# Minibinder mutations against a SinR family protein from Halobacteria

Target SinR family protein: MTVYEISYDLHEPGQDYEEIHEAIESLGPTFDALESTWLVDVSNKGAGDIADELTGVTDTNDSIVVTQIPKSGGGRWAYRNVSGGLGDWFDEHL

Starting minibinder: QSHSSSALAQKVKKNADKVAKLVKELPAEGEDGGGRLSPAEVELLSVLFPSLAAKYAANLGNPEKRKKMTKFVKSMFKNVKAVAKALLFQ

Backbone model:
């Protein structure tokens, strides 16, 4: 199990992003952190595999970044004004 | 705790009877299907991920996009099968 941050920039503002949300949710447990940034706990896939797979549900002019978050103790993450539970999610999945 | 459950696990539980049936009807691993999802795969996608199913249907006339989506969905179904095995079969 490996935690990734997925950030994306879709070039049709105001549209329903439900397709990419469903794709991300299919990868494993998620946290919806920001409008275009999700955390996901994934088995047996690297960051490149995830990015390649997500190109199946995005357009060619959309941008995707996938970053592995290293497993480590406290003090590696911080947040402000994010929906509740992010700290608990990290404690569970990191 | 229910919040720690994956969205996929929740969708599988909510649709347990349909998922149990459809997972058994999926093509064998390695069957290409001509870069298309089988009818059972389309139905399972529609049950679990309706927005992806709509996007797939909208792109059937674009062979490059259809093939990419088919590859993604088949990869996703490996995880669906593992979750279904853990929750529904045994």
């Amino acid at each position: 199990m490996t935690v990734y941050e997925i950030s994306y920039d879709l070039h049709e503002p105001g549209q329903d992003y439900e397709e990419i949300h469903e794709a991300i949710e299919s990868l494993g447990p998620t946290f919806d952190a920001l409008e275009s940034t999700w955390l996901v706990d994934v088995s047996n896939k690297g960051a490149g595999d995830i990015a390649d797979e997500l190109t199946g549900v995005t357009d060619t002019n959309d941008s995707i970044v996938v970053t592995q978050i290293p497993k480590s103790g406290g003090g590696r993450w911080a947040y402000r004004n994010v929906s509740g539970g992010l700290g608990d999610w990290f404690d569970e999945h990191l | 705790q229910s919040h720690s459950s994956s969205a996929l696990a929740q969708k599988v539980k909510k649709n347990a009877d349909k998922v149990a049936k459809l997972v058994k009807e999926l093509p064998a691993e390695g069957e290409d299907g001509g870069g298309r999802l089988s009818p059972a795969e389309v139905e399972l996608l529609s049950v679990l991920f309706p927005s992806l199913a709509a996007k797939y249907a909208a792109n059937l006339g674009n062979p490059e996009k259809r093939k990419k989506m088919t590859k993604f969905v088949k990869s996703m179904f490996k995880n669906v099968k593992a979750v279904a095995k853990a929750l529904l079969f045994q």

All structures and binding effects described here, however plausible, were computed rather than measured.

## Candidate 1: S4T/K55R

In the starting binder, Ser4 grazed target Glu92, and Lys55, in helix 3, lay against target Glu19 and Val57. S4T/K55R left predicted binding essentially as it was, and the starting design remained the current lead. Thr4 had no lasting contact. Arg55 formed salt bridges with target Glu19 and Asp59 and hydrogen bonds to the backbone of Val57 and Thr58. Such polar contacts may repay little more than the cost of displacing water.

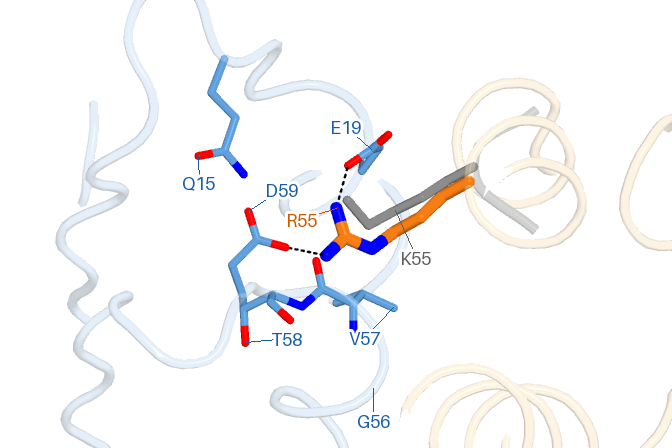
K55R near target Glu19, Val57, Thr58 and Asp59, with the old side chain gray, the new one orange and target residues blue. Only one of the repeated predictions is pictured each time, with dashes for its possible hydrogen bonds; the description keeps to bonds found in a majority of the models.

## Candidate 2: H3S/L87I

Neither His3, in the binder's N-terminal loop, nor Leu87, in helix 4, touched the target consistently. In the H3S/L87I variant, modelled binding was about as strong as in the current lead, and the mutations were not kept. Both new residues also stayed clear of the target, which probably explained the indifference.

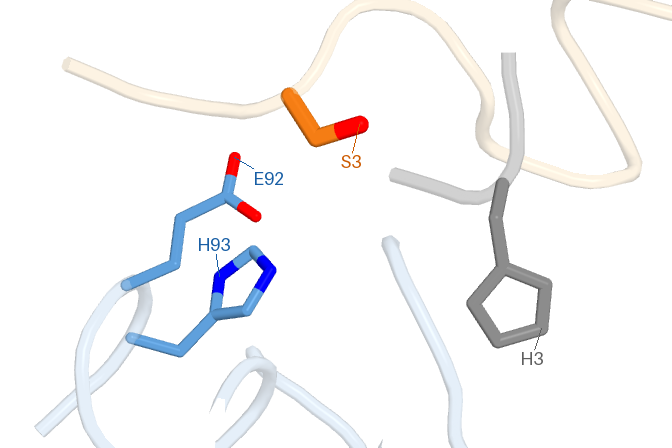
H3S with target Glu92 and His93, the old binder superimposed on the new pose.

## Candidate 3: L52Y/S75W

Binder Leu52, in helix 3, contacted target Glu19, Glu22 and Val57, while Ser75, in helix 4, hydrogen-bonded to target Glu53. Carrying L52Y/S75W, the binder formed a stronger predicted interaction and became the current lead. Tyr52 kept the backbone hydrogen bond to target Glu22 and rested on Ala23 and Val57. Trp75 reached target Leu27, Val42 and Lys45, and binder Asn59 and Lys68 gained hydrogen bonds to the target. The rings plausibly buried more nonpolar surface, although their contributions could not be separated.

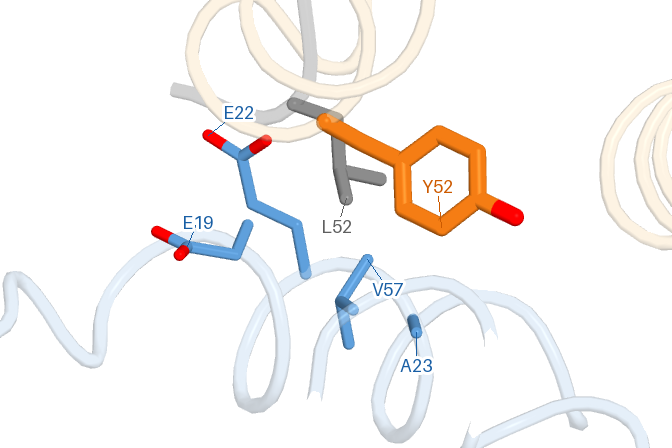
L52Y with target Glu19, Glu22, Ala23 and Val57.

## Candidate 4: F49Y/Y52F

Binder Phe49, in the loop before helix 3, lay against target Glu22 and Ser26, and Tyr52 against target Ala23 and Val57. Bearing F49Y/Y52F, the binder was predicted to bind far less strongly, and the pair was discarded. Both rings kept their partners, but binder Asn59 lost its hydrogen bond to the backbone of target Gly56, and Trp75 left target Val42. The local contacts did not explain so large a loss.

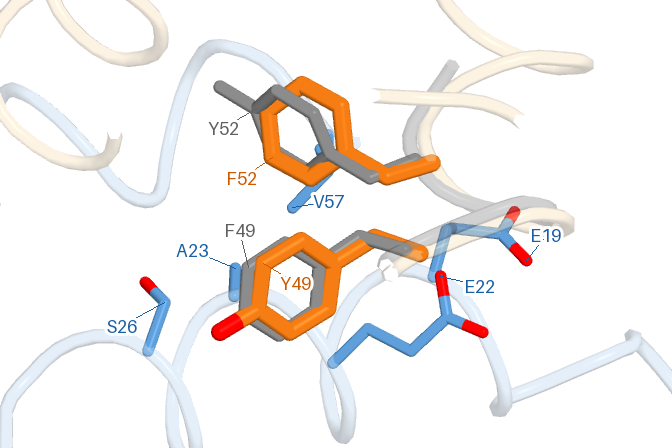
F49Y and Y52F with target Glu22, Ala23, Ser26 and Val57.

## Candidate 5: K55M/F72N

Binder Lys55 touched target Glu19 and Val57, and Phe72, in helix 4, covered target Ala23, Leu27 and Glu53. K55M/F72N sharply reduced predicted binding and was not kept. Met55 preserved the lysine's contacts without its charge. Asn72 hydrogen-bonded to the backbone of target Glu53 but reached neither Ala23 nor Leu27. Uncovering this nonpolar patch was a likely cost, possibly compounded by removing a positive charge near an acidic surface.

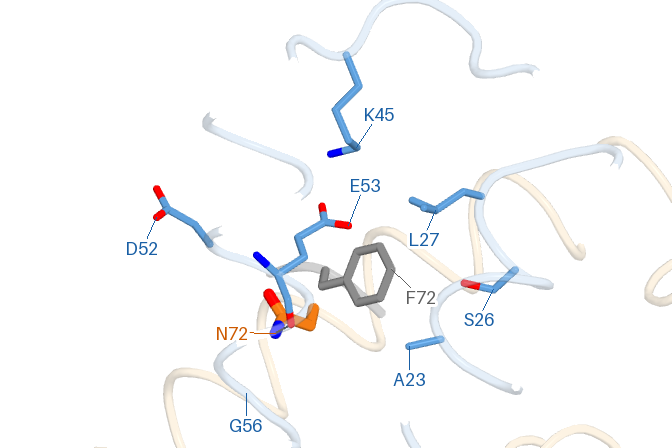
F72N with target Ala23, Leu27 and Glu53.

## Candidate 6: S2D/W75Y

Binder Ser2 had no persistent contact, whereas Trp75 lay across target Leu27, Val42 and Lys45. In the S2D/W75Y variant, computed binding was stronger, making it the current lead. Tyr75 retained target Leu27 and Lys45 and added a hydrogen bond to the backbone of Ser43. Binder Met69 and Lys71 also gained contacts, with target Val57 and Glu53 respectively. Asp2 sat near the like-charged target Glu92, so tyrosine's combination of ring and hydroxyl was the more plausible, though unproven, source of the gain.

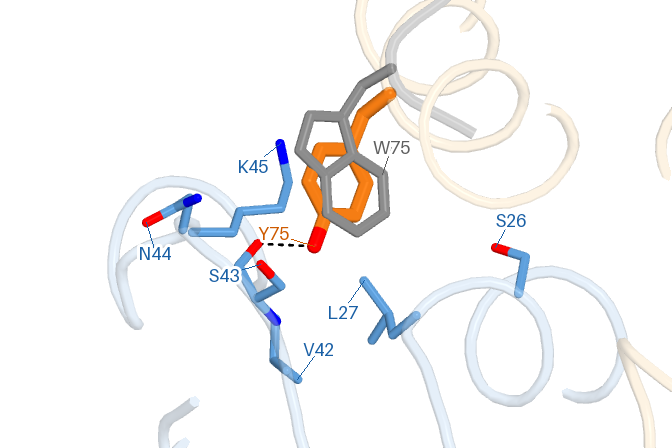
W75Y with target Leu27, Val42, Ser43 and Lys45.

## Candidate 7: A7S/P50L

Binder Ala7, in helix 1, touched target Glu25, and Pro50, at the start of helix 3, only brushed target Glu22. Carrying A7S/P50L, the binder formed a far weaker predicted interaction, and the current lead stood. The variant could not be placed reliably on the target. Proline's rigid backbone may have been needed to position its neighbors at the interface.

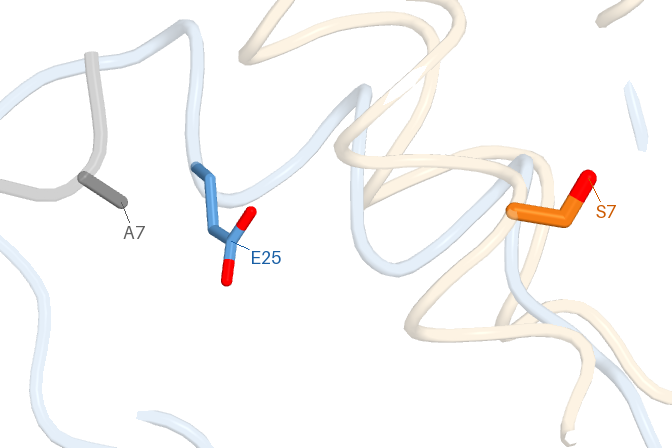
A7S with target Glu25, the variant superimposed on the earlier design's pose.

## Candidate 8: A7G/K71Q

Binder Ala7 met target Glu25, while Lys71, in helix 4, formed a salt bridge with target Glu53. Bearing A7G/K71Q, the binder was expected to bind less strongly and was set aside. Neither new residue maintained contact with the target. Glutamine could not replace the charge pair, and glycine tends to destabilize helices, so either mutation might have contributed.

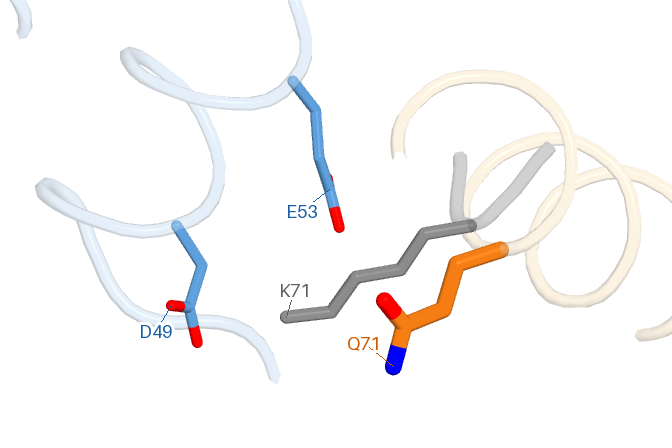
K71Q with target Asp49 and Glu53.

## Candidate 9: K55M/Y75L

Binder Lys55 rested on target Val57, and Tyr75 engaged target Leu27, Lys45 and the Ser43 backbone. K55M/Y75L greatly reduced modelled binding and was dropped. Met55 shifted to target Glu19, while Leu75 merely skimmed target Lys45 and Glu53. Leucine apparently lacked the reach of the ring and offered no hydroxyl, although K55M, shared with candidate 5, could also have been costly.

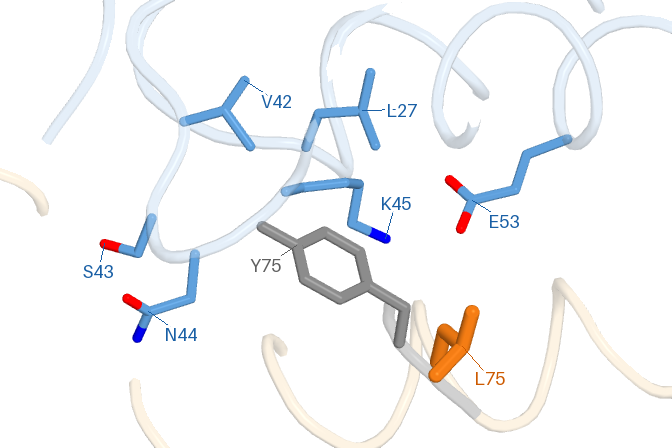
Y75L with target Leu27, Ser43, Lys45 and Glu53.

## Candidate 10: S51G/Y52L

Binder Ser51 lay against target Glu18 and Glu19, and Tyr52 against target Ala23 and Val57. In the S51G/Y52L variant, predicted binding was much weaker than in the current lead, which was retained. Both positions kept their backbone hydrogen bonds to target Glu22, but Gly51 lost the serine's other contacts, and Leu52 returned to its starting arrangement. A more flexible helix and the missing ring were both plausible causes.

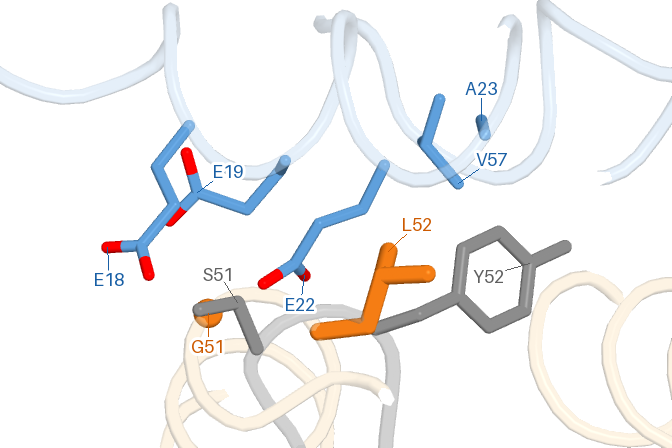
S51G and Y52L with target Glu18, Glu19, Glu22, Ala23 and Val57.

## Candidate 11: F49Y/M76H

Binder Phe49 contacted target Glu22 and Ser26, and Met76, in helix 4, contacted target Ala23 and Ser26. Carrying F49Y/M76H, the binder formed a far weaker modelled interaction and was not pursued. No dependable binding arrangement emerged. Both mutations added polar groups around target Ser26, where nonpolar side chains may have fitted better.

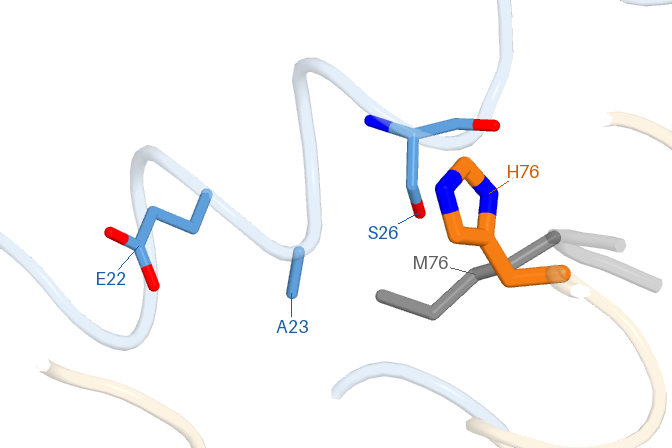
M76H with target Glu22, Ala23 and Ser26.

## Candidate 12: K55T/Y75W

Binder Lys55 touched target Val57, while Tyr75 lay on target Leu27 and Lys45 and hydrogen-bonded to the Ser43 backbone. Bearing K55T/Y75W, the binder was predicted to bind much less strongly, leaving the current lead in place. Thr55 exchanged target Val57 for a hydrogen bond to Glu19. Trp75 regained target Val42 but lost the bond to Ser43. Because tryptophan had been accommodated in candidate 3, the short, uncharged threonine may have accounted for part of the drop.

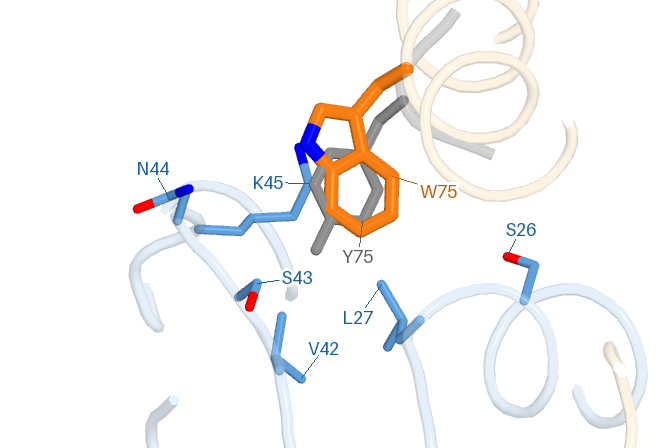
Y75W with target Leu27, Val42, Ser43 and Lys45.

## Candidate 13: A7S/K71L

Binder Ala7 contacted target Glu25, and Lys71 paired with target Glu53. A7S/K71L reduced computed binding and was not adopted. Ser7 still touched target Glu25, whereas Leu71 made no lasting contact. As in candidate 8, the lost salt bridge was a likely cause. That this variant still docked with Ser7 also pointed to P50L as the main disruption in candidate 7.

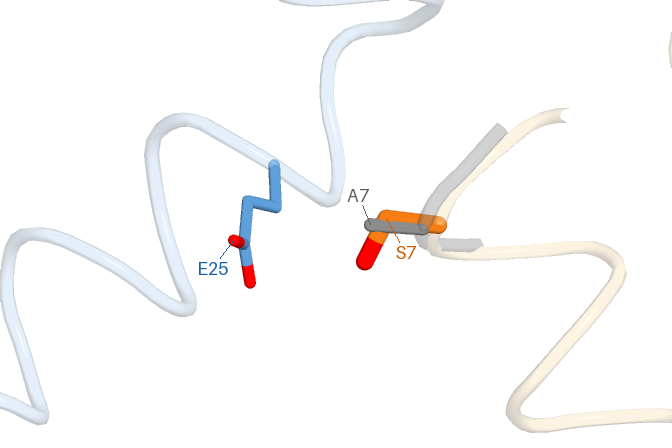
A7S with target Glu25.

## Candidate 14: Q1R/K68H

Binder Gln1 touched target Glu92, and Lys68, in helix 4, formed a salt bridge with target Asp52 and a hydrogen bond to Thr55. In the Q1R/K68H variant, predicted binding was far weaker, and neither mutation was kept. Arg1 did not stay on the target. His68 hydrogen-bonded to target Thr55 and the Asp52 backbone, but the salt bridge disappeared, as did the hydrogen bonds from binder Asn59 to target Gly56 and from binder Lys65 to target Thr55. The shorter, mostly neutral histidine was probably a poor substitute beside an acidic residue.

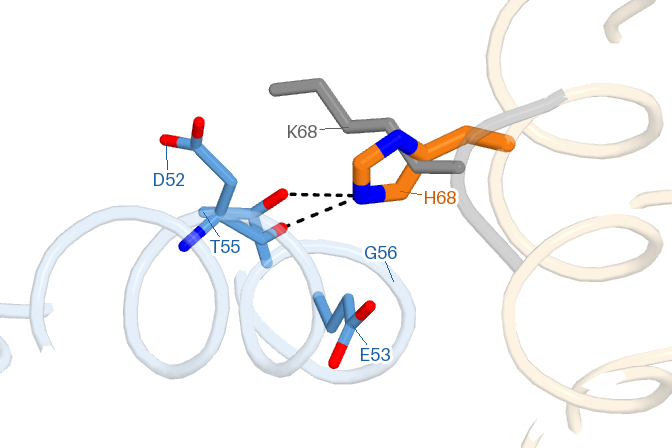
K68H with target Asp52, Glu53, Thr55 and Gly56.

## Candidate 15: M69L/F72I

Binder Met69 lay on target Gly56 and Val57, and Phe72 spanned target Ala23, Leu27, Lys45 and Glu53. Carrying M69L/F72I, the binder formed a much weaker predicted interaction and was discarded. Its placement on the target was uncertain. Both replacements were nonpolar but shorter and branched, suggesting that reach and shape mattered along with hydrophobicity.

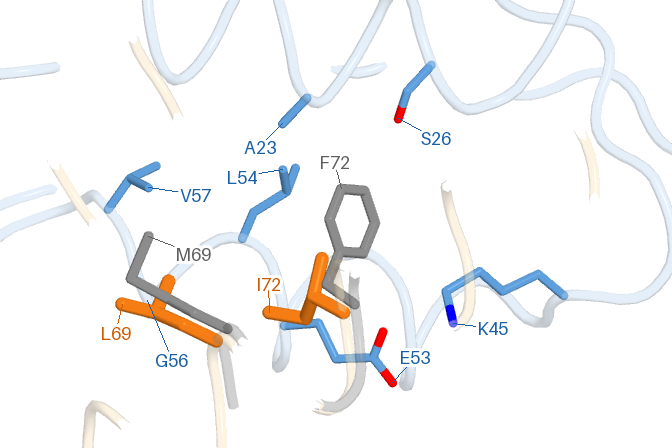
M69L and F72I with target Ala23, Lys45, Glu53, Gly56 and Val57, the variant superimposed on the earlier design's pose.

## Candidate 16: D2E/F72Y

Binder Asp2 lay near the like-charged target Glu92, and Phe72 sat among target Ala23, Leu27, Lys45 and Glu53. Bearing D2E/F72Y, the binder was expected to bind less strongly, so the current lead was unchanged. Glu2 had no consistent contact. Tyr72 kept the ring's partners, reached target Leu54 and hydrogen-bonded to the Ala23 backbone, but binder Lys71 lost its salt bridge to target Glu53. Accommodating the hydroxyl may have cost more than its hydrogen bond returned.

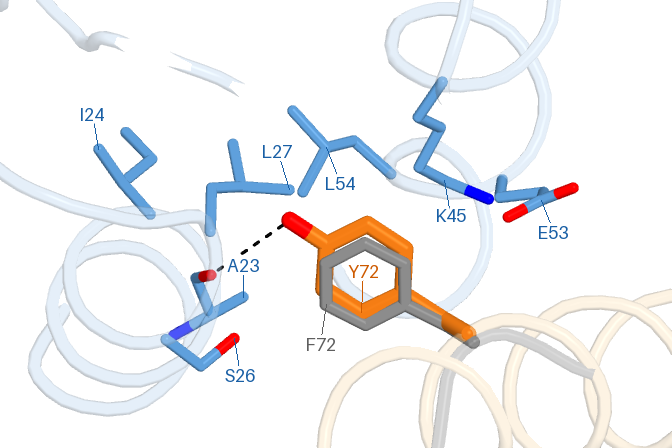
F72Y with target Ala23, Leu27, Lys45, Glu53 and Leu54.

## Candidate 17: P50N/F72V

Binder Pro50 made only glancing contact with target Glu22, while Phe72 occupied the site between target Ala23, Leu27, Lys45 and Glu53. P50N/F72V severely reduced modelled binding and was not carried forward. No trustworthy complex was obtained. Valine was probably too small for the site, and losing the proline may again have loosened the start of helix 3.

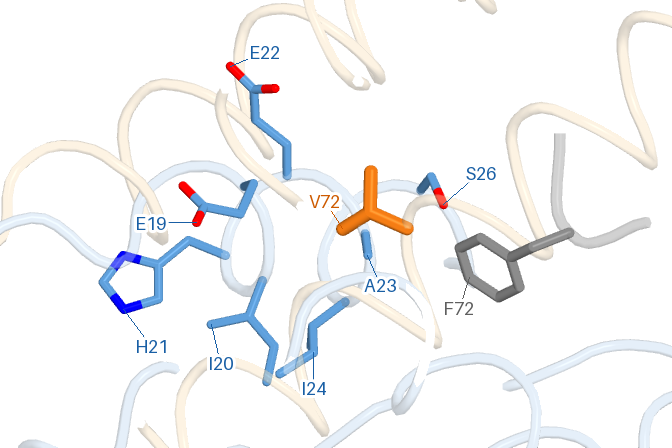
F72V with target Glu22, Ala23 and Ser26, the variant superimposed on the earlier design's pose.

## Candidate 18: Q1N/Y75R

Binder Gln1 contacted target Glu92, and Tyr75 contacted target Leu27, Ser43 and Lys45. In the Q1N/Y75R variant, computed binding was far weaker than in the current lead, and the pair was dropped. Asn1 did not engage the target. Arg75 formed a salt bridge with target Glu53 but left Leu27 and approached the positively charged Lys45. Repulsion and lost ring packing probably outweighed the new charge pair.

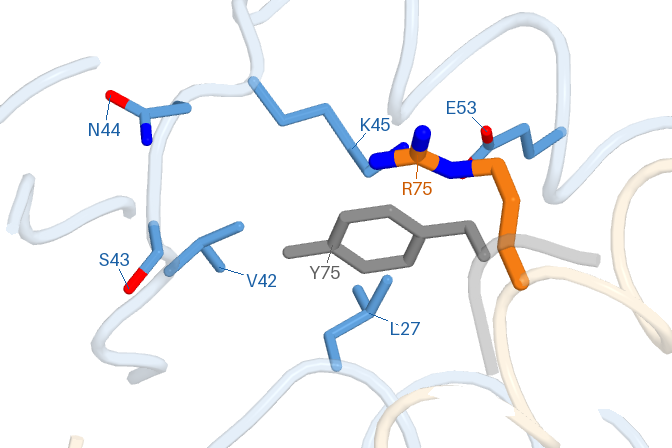
Y75R with target Leu27, Ser43, Lys45 and Glu53.

## Candidate 19: A7M/Y52F

Binder Ala7 touched target Glu25, and Tyr52 rested on target Ala23 and Val57, with a backbone hydrogen bond to Glu22. Carrying A7M/Y52F, the binder formed a predicted interaction that roughly matched that of the current lead, which was retained. Both new residues kept those contacts, suggesting that the hydroxyl at position 52 was dispensable and that F49Y had been the larger liability in candidate 4. Binder Lys71 lost its salt bridge to target Glu53, perhaps offset by new contacts nearby, such as binder Phe72 with target Leu54.

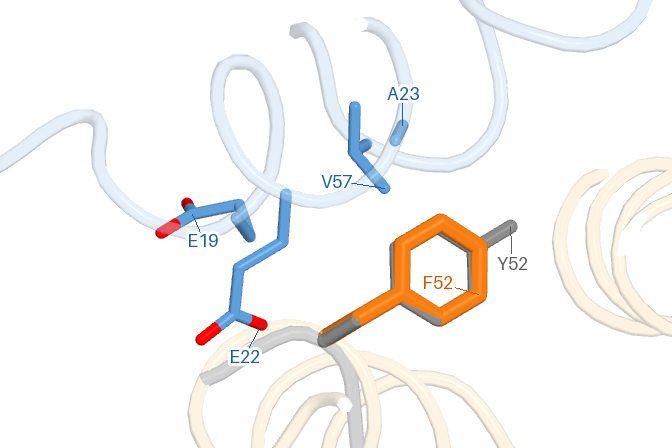
Y52F with target Glu19, Glu22, Ala23 and Val57.

## Final design and target preferences

Candidate 6 was the best design overall, differing from the start by S2D/L52Y/S75Y. Its predicted binding was far stronger than that of the starting binder, and its interface was modelled with confidence.

Final minibinder: QDHSSSALAQKVKKNADKVAKLVKELPAEGEDGGGRLSPAEVELLSVLFPSYAAKYAANLGNPEKRKKMTKFVKYMFKNVKAVAKALLFQ

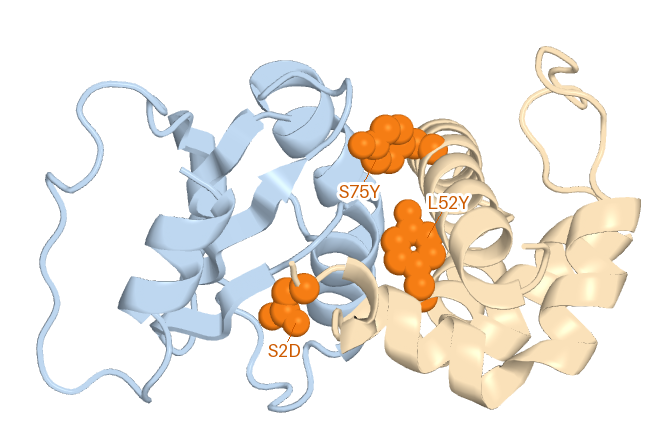
The final complex, with the target pale blue, the binder pale orange and side chains that differ from the start as orange spheres.

The predictions favored aromatic binder residues over the nonpolar patches of this acidic target: Phe72 against target Ala23 and Leu27, Tyr or Phe at position 52 against target Ala23 and Val57, and Tyr75 against target Leu27 and Lys45, within hydrogen-bonding reach of the Ser43 backbone. Binder Phe49, Met69 and Met76 supplied further nonpolar contact, while Pro50 and Ser51 appeared to support the start of helix 3. Around these, the predictions favored long, positive side chains, with binder Lys68 and Lys71 facing target Asp52 and Glu53, and Lys or Arg at position 55.

Since mutations were always tested in pairs, these assignments remained inferences. The predictions argued against smaller side chains at binder position 72, added hydroxyls at 49 or 72, leucine or arginine at 75, replacing Pro50, and removing the positive charges at 55, 68 or 71. Extra hydrogen bonds or salt bridges alone did not reliably improve predicted binding, particularly when they came at the expense of aromatic packing.